Biochemist: How does a binder grip a small, largely nonpolar patch and still satisfy the polar backbone groups it covers? That is the problem at this site on thioredoxin from Clostridium, a small redox protein.

The target sequence is: MIHLEEKDFDNEVRNYDGVVLIDFWATWCAPCKMIAPIVEALSKEITEVKFAKVDVDKNPAIANEFKIASIPTLKIFKAGEVVDTLVGFRPKEEIEALIRKHL

The starting minibinder, of 93 residues, is: SEEEDELIVEELVNELFREHVEKAKGLESLRELMRYIDEEYQPAIEELIDELVEEYGISRELVKRIIAEMQEEFLPYLKALVEEREKKRKAQQ

The two are predicted to dock like this:
């Protein structure tokens, strides 16, 4: 699990050819805390995907660029472009299916 | 002062926690809890943040920090309550 900041975003996401799942979260967000272990489990099961987190309070420029209006939000990137978005809490099976759709 | 602001935030957050503990006692599964947290609890937290900032003039950053700190014990407590109910319900089937 990679904790992204603005300085890392270009190399880890924009200039990365593979699939990245980004978990947009904040410390005060309860459903974000509930989804975190699900995303962590998936990161160990789906090793061909880069899993990352972005704290929206610490990285407002990133959150604004990708129009994060509510959290949790999961975004799937492929070759630097957003290919899917999930807003709100979702069960593990739904998140996994979304990820595998882009593999 | 920041100390006075912290006390106000803690008081209102605890009041919200007490209300939501009562609601959580009616939940029978972790799935129901997760839906409840996402659909009811989190919007209530966001509304409280706005109230504390707009009506009490308290720093948004301070409110968010205190909520995050207080949730460190509260959320596991809620989860444990619902997990115990889920286990007892399944054992009675």

Structural biologist: Every structure here, and every gain, loss or lack of change, is computed rather than measured. At the start, binder helix 2 runs from target M34 and F89, past A30 and P31, to W28. Binder helix 3 also meets target W28 and M34, and reaches D57. Each trial modifies the parent, the best design so far.

Biochemist: What happens with D38N+L78M in the binder?

Structural biologist: It ranks worse. Binder D38, in helix 2, rests against target P31, G88 and F89 and hydrogen-bonds to the F89 backbone. Asparagine is similar in size but neutral, and here it only grazes those residues, without the bond. Position 78, in helix 3, has no lasting target contact either way, so I suspect D38N.

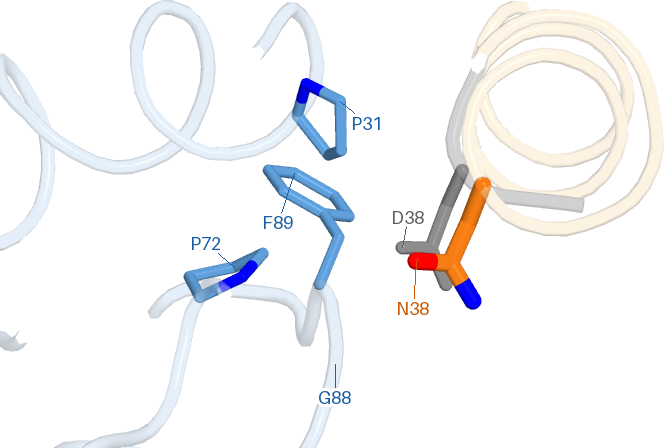
Binder D38N near target P31, P72, G88 and F89, with the old side chain gray, the new one orange and target residues blue. Here and below, any dashes link polar atoms that lie close in one sampled model; a bond that most other predictions lack is treated as absent in the text.

Biochemist: And D38G+I67V?

Structural biologist: That design is far less likely to bind, by the model. Glycine loses the hydrogen bond and keeps only a faint touch on target P31; it also tends to destabilize helices. Position 67 in helix 3 skims target W28 before and after, while binder I49 loses its contact with that ring. Either replacement could contribute.

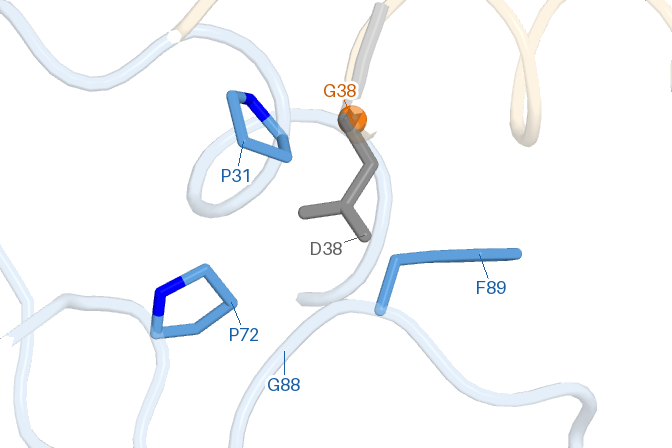
Binder D38G with target P31, P72, G88 and F89.

Biochemist: How does K64W+A68Q fare?

Structural biologist: It ranks far worse. In the parent's helix 3, K64 lies against target W28 and forms a salt bridge with D57, while A68 sits against target T27. The variant cannot be placed reliably on the target, so its contacts are unknown. Losing the charge and enlarging both side chains may spoil the fit.

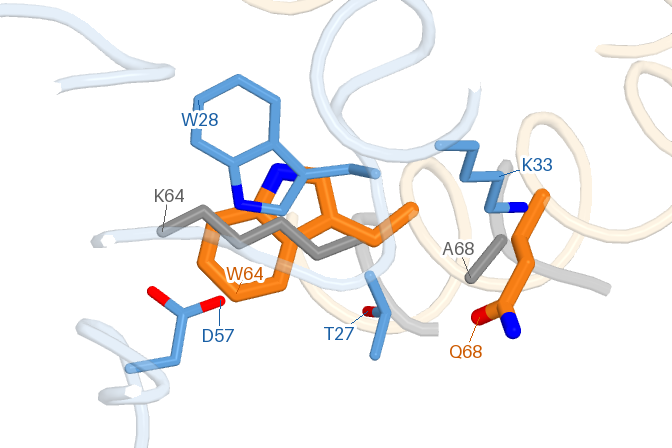
Binder K64W+A68Q with target T27, W28, K33 and D57.

Biochemist: What about K79F?

Structural biologist: This replacement is expected to enhance affinity, and the design becomes the parent. The lysine in helix 3 has no persistent target contact, whereas phenylalanine settles against target M34. Aromatic rings pair well with methionine's polarizable sulfur, which plausibly explains the gain. Elsewhere, binder I67 now engages target W28, and binder D38 loses contact with target G88.

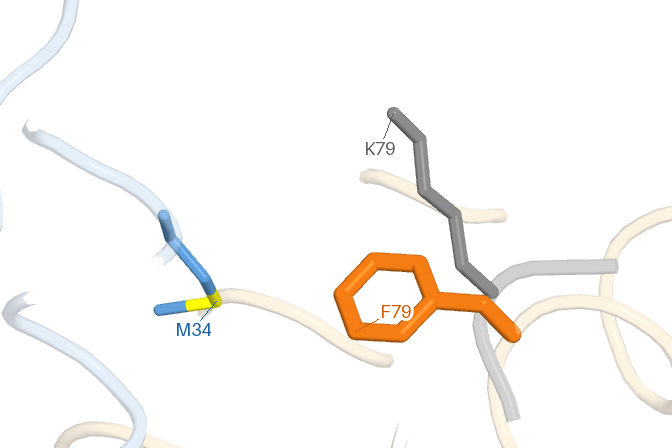
Binder K79F with target M34.

Biochemist: On that parent, what does M34I+D38N do?

Structural biologist: Predicted affinity falls sharply. Binder position 34, in helix 2, touches target M34 and F89 as either methionine or isoleucine. N38 still meets target F89 but lacks the backbone hydrogen bond, and both it and binder I37 lose target P31. Those losses point toward D38N, although isoleucine's branched shape could also matter.

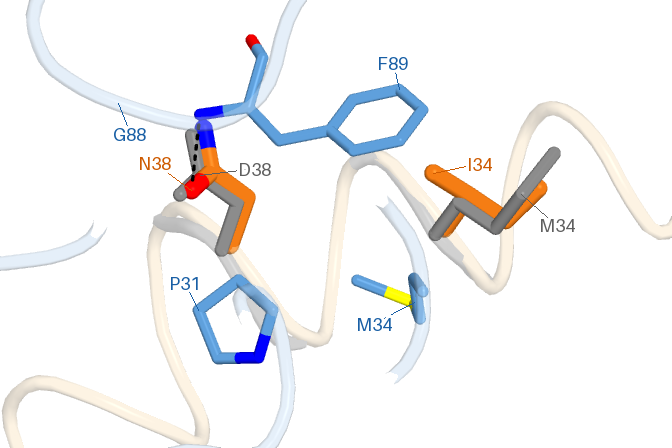
Binder M34I+D38N with target P31, M34, G88 and F89.

Biochemist: And D38N+L78M, now that F79 is present?

Structural biologist: Again the pair ranks worse than its parent. N38 retains contact with target F89 but gives up P31 and the hydrogen bond, and binder M78 finds no regular partner on the target. The added phenylalanine apparently does not make the aspartate dispensable.

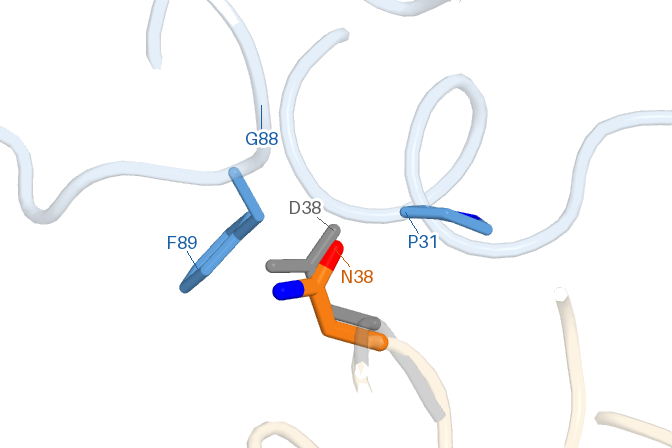
Binder D38N with target P31, G88 and F89.

Biochemist: What comes of L30M+Q71N?

Structural biologist: The model makes it less likely to bind. Binder position 30, in helix 2, stays out of steady contact. Q71, in helix 3, hydrogen-bonds to the backbone of target W28, and the shorter asparagine does too. Binder D38 even regains target G88, and binder E72 gains a salt bridge with target K33. These contacts don't explain the decline.

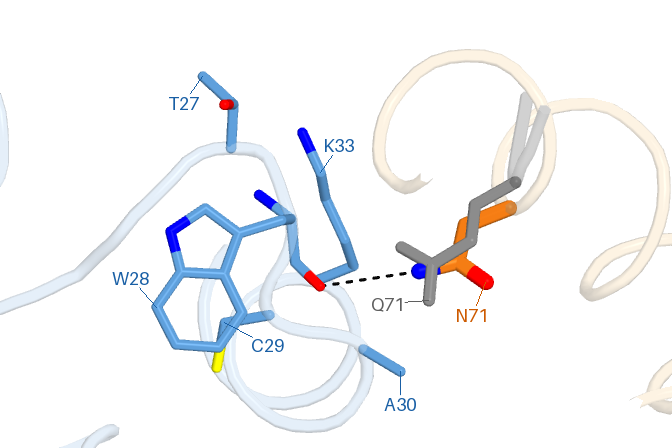
Binder Q71N with target T27, W28, C29, A30 and K33.

Biochemist: How about I37V+A44K?

Structural biologist: The ranking is about unchanged, and the parent stays. Both positions are in helix 2. I37 touches target A30, P31 and M34; valine, one carbon smaller, keeps A30 and M34. Position 44 has no stable target contact as alanine or lysine. This suggests that position 37 can do without P31.

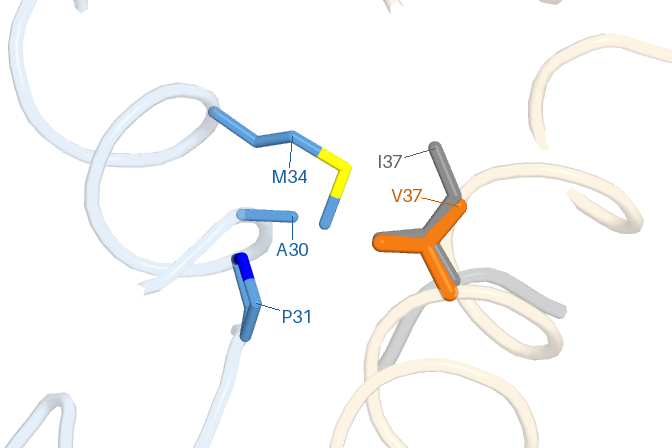
Binder I37V with target A30, P31 and M34.

Biochemist: What does D38N do alone?

Structural biologist: It is expected to reduce affinity greatly. Close contact with target P31 and F89 gives way to glancing contact with those residues and G88, and the hydrogen bond disappears. This trial isolates the replacement. A likely reason is that a charged carboxylate accepts a bond from a backbone NH more strongly than a neutral amide does. On this same parent, the loss is milder when L78M is included, hinting that M78 helps indirectly.

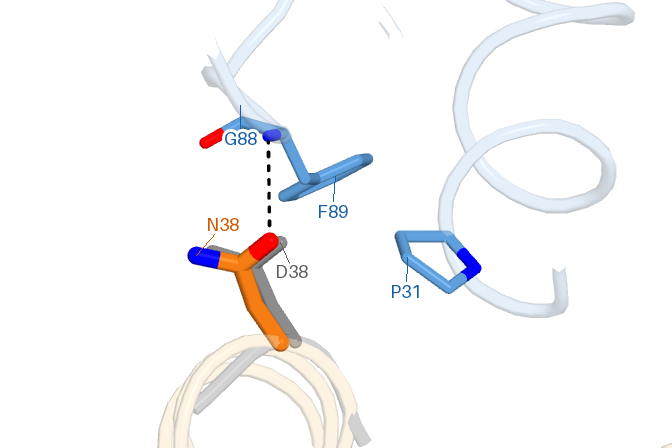
Binder D38N beside target P31, G88 and F89.

Biochemist: What is the result for E46W+F79Y?

Structural biologist: A far worse ranking. Position 46, in helix 2, lies against target W28 as either glutamate or tryptophan. Tyrosine at 79, however, loses phenylalanine's contact with target M34. Its hydroxyl may be awkward in a nonpolar spot, or the bulky tryptophan may disturb the fit; the trial cannot separate them.

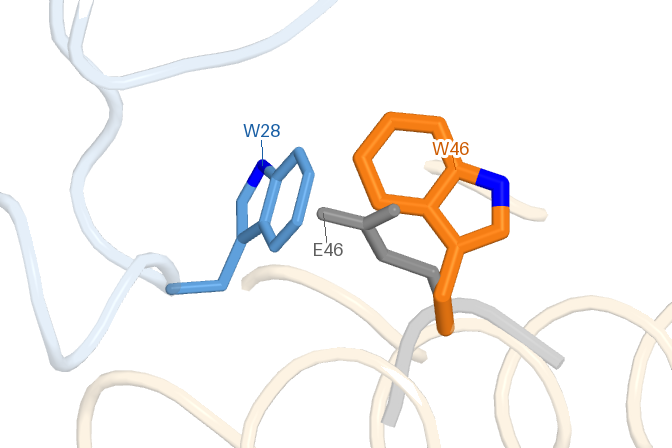
Binder E46W with target W28.

Biochemist: And E46V+L78M?

Structural biologist: This design is more likely to bind, by the model, and both replacements pass into the new parent. Valine keeps the contact with target W28, offering the indole ring a compact hydrocarbon surface in place of a charge that is costly to shield from water. Binder D38 also regains target G88. M78 still has no sustained target contact, but it may contribute, so the credit belongs to the pair.

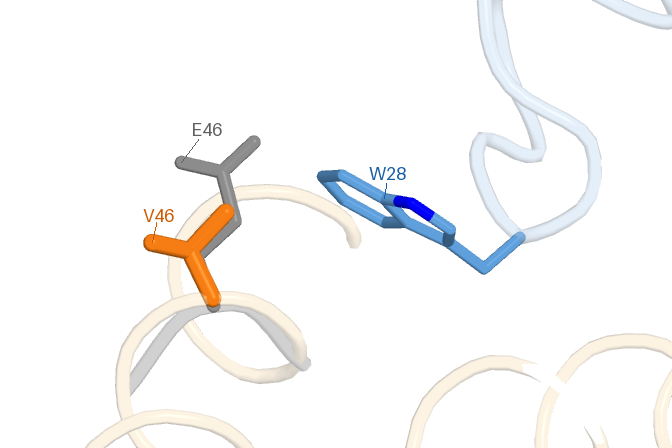
Binder E46V with target W28.

Biochemist: From there, how does Q71N+E73G do?

Structural biologist: It ranks worse. N71 preserves the hydrogen bond to the target W28 backbone, and position 73 makes no consistent target contact before or after. The contacts leave this unexplained, though glycine could loosen helix 3, or the shorter amide could bond with poorer geometry.

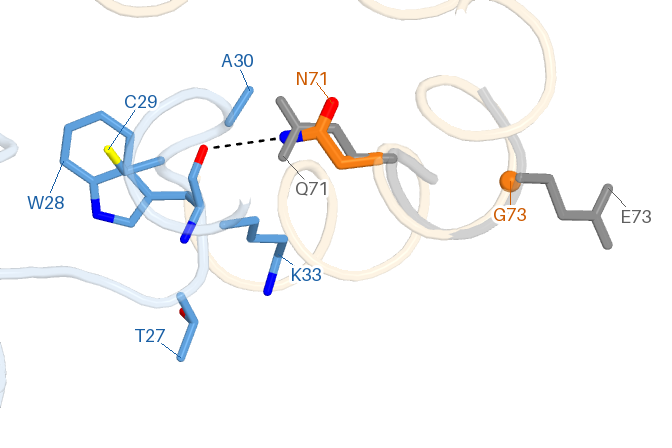
Binder Q71N+E73G with target T27, W28, C29, A30 and K33.

Biochemist: What about L30M+Q71N on this parent?

Structural biologist: The pair is expected to reduce affinity. This time N71 loses the backbone bond and merely brushes target W28 and A30. Binder M30 has no steady partner on the target, and the salt bridge from binder E72 to target K33 reappears. Glutamine's longer reach may suit this position, but a broken bond cannot be the whole story, since other N71 designs keep it and still decline.

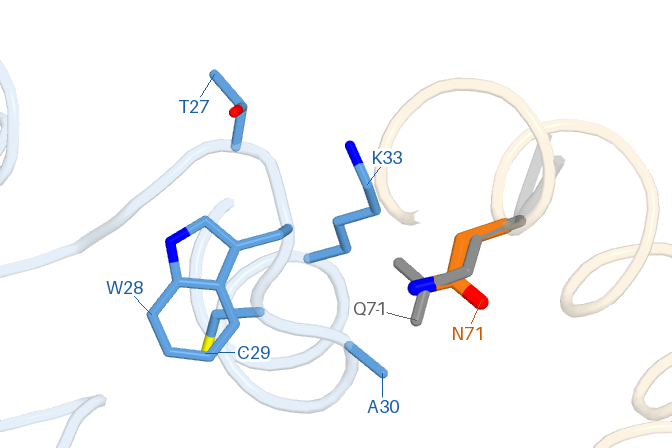
Binder Q71N beside target T27, W28, C29, A30 and K33.

Biochemist: And the combination D38N+Q71N?

Structural biologist: By the model, binding becomes much less likely. N38 keeps both its contact and its backbone hydrogen bond with target F89, but loses P31 and G88. N71 loses its bond and only skims target W28 and A30, while binder E72 again pairs with target K33. So asparagine can make the bond at 38, and aspartate's advantage may lie in bonding while also staying seated against target P31.

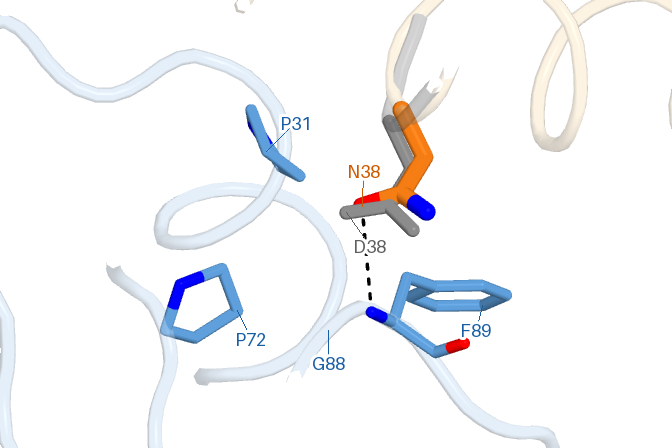
Binder D38N with target P31, P72, G88 and F89.

Biochemist: Where does D38V+K64V land?

Structural biologist: It ranks far worse than the parent. V38 still touches target P31 and F89, but loses G88, and its side chain cannot hydrogen-bond. V64 stays against target W28 but cannot form the salt bridge with D57. Binder V46 also loses target W28, while binder E72 gains its bridge to target K33. Nonpolar contact seems a poor substitute for the lost polar interactions, though their separate costs are unknown.

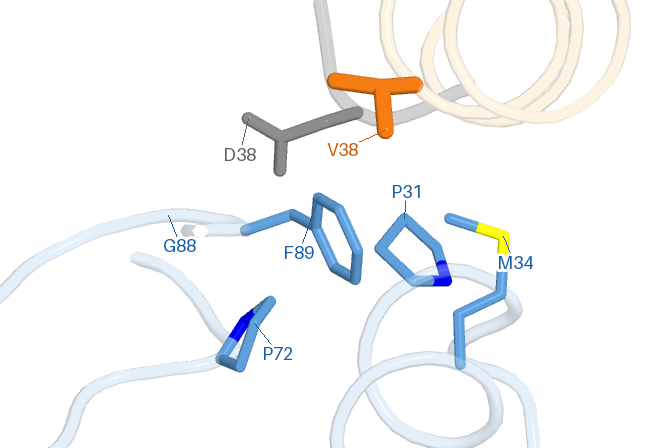
Binder D38V with target P31, M34, P72, G88 and F89.

Biochemist: What about D38N alone on the current parent?

Structural biologist: A large drop in affinity is predicted. N38 holds on to target F89 but loses P31, G88 and the hydrogen bond, and binder I37 loses target P31 too. The preference for aspartate therefore holds with V46 and M78 in place.

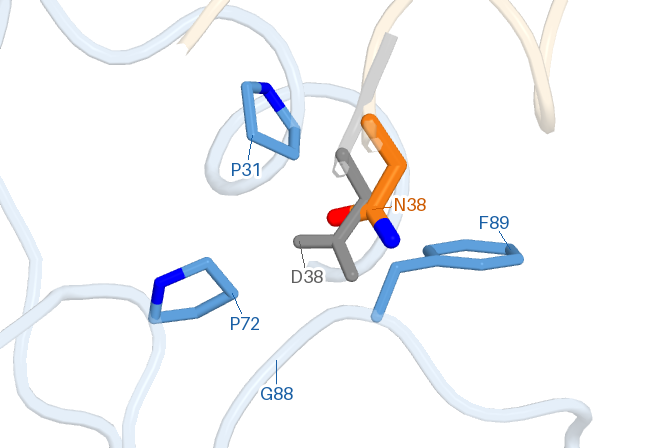
Binder D38N beside target P31, P72, G88 and F89.

Biochemist: Which design is best overall?

Structural biologist: The one carrying E46V+L78M+K79F. It ranks far better than the start, and its interface is predicted with confidence.

Its sequence is: SEEEDELIVEELVNELFREHVEKAKGLESLRELMRYIDEEYQPAIVELIDELVEEYGISRELVKRIIAEMQEEFLPYMFALVEEREKKRKAQQ

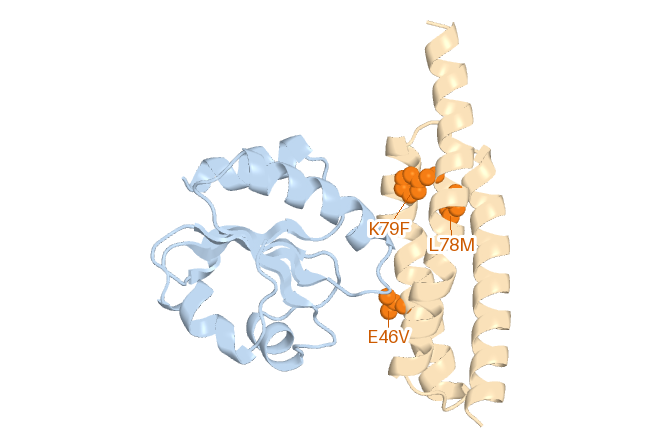
The whole final complex, with the target pale blue, the binder pale orange and the side chains changed by E46V+L78M+K79F as orange spheres.

Biochemist: So what does this target want from a binder?

Structural biologist: The predictions favor nonpolar cover for target W28 and M34, together with well-placed polar groups. The clearest preference is aspartate at binder 38, bonded to the target F89 backbone. They also appear to favor glutamine at 71 for the target W28 backbone and lysine at 64 for target D57, although those positions change only in pairs.

For the nonpolar cover, they favor phenylalanine at binder 79 against target M34, and valine at 46, accompanied by M78. That valine joins binder I49, K64, I67 and A68 around target W28. Binder M34 and I37 cover the region around target M34, with valine apparently tolerated at 37. Binder Y41 and L75 touch target A30, and binder Q42 bonds to its backbone, but no trial tests them.

The predictions argue against asparagine at binder 38 and, less directly, glycine or valine there. Designs that shorten Q71, remove the K64 charge, or combine tryptophan at 46 with tyrosine at 79 also rank worse. An added salt bridge to target K33 rescues none of the designs that gain it, so the favored course is to keep the existing polar anchors and extend close-fitting nonpolar contact around them.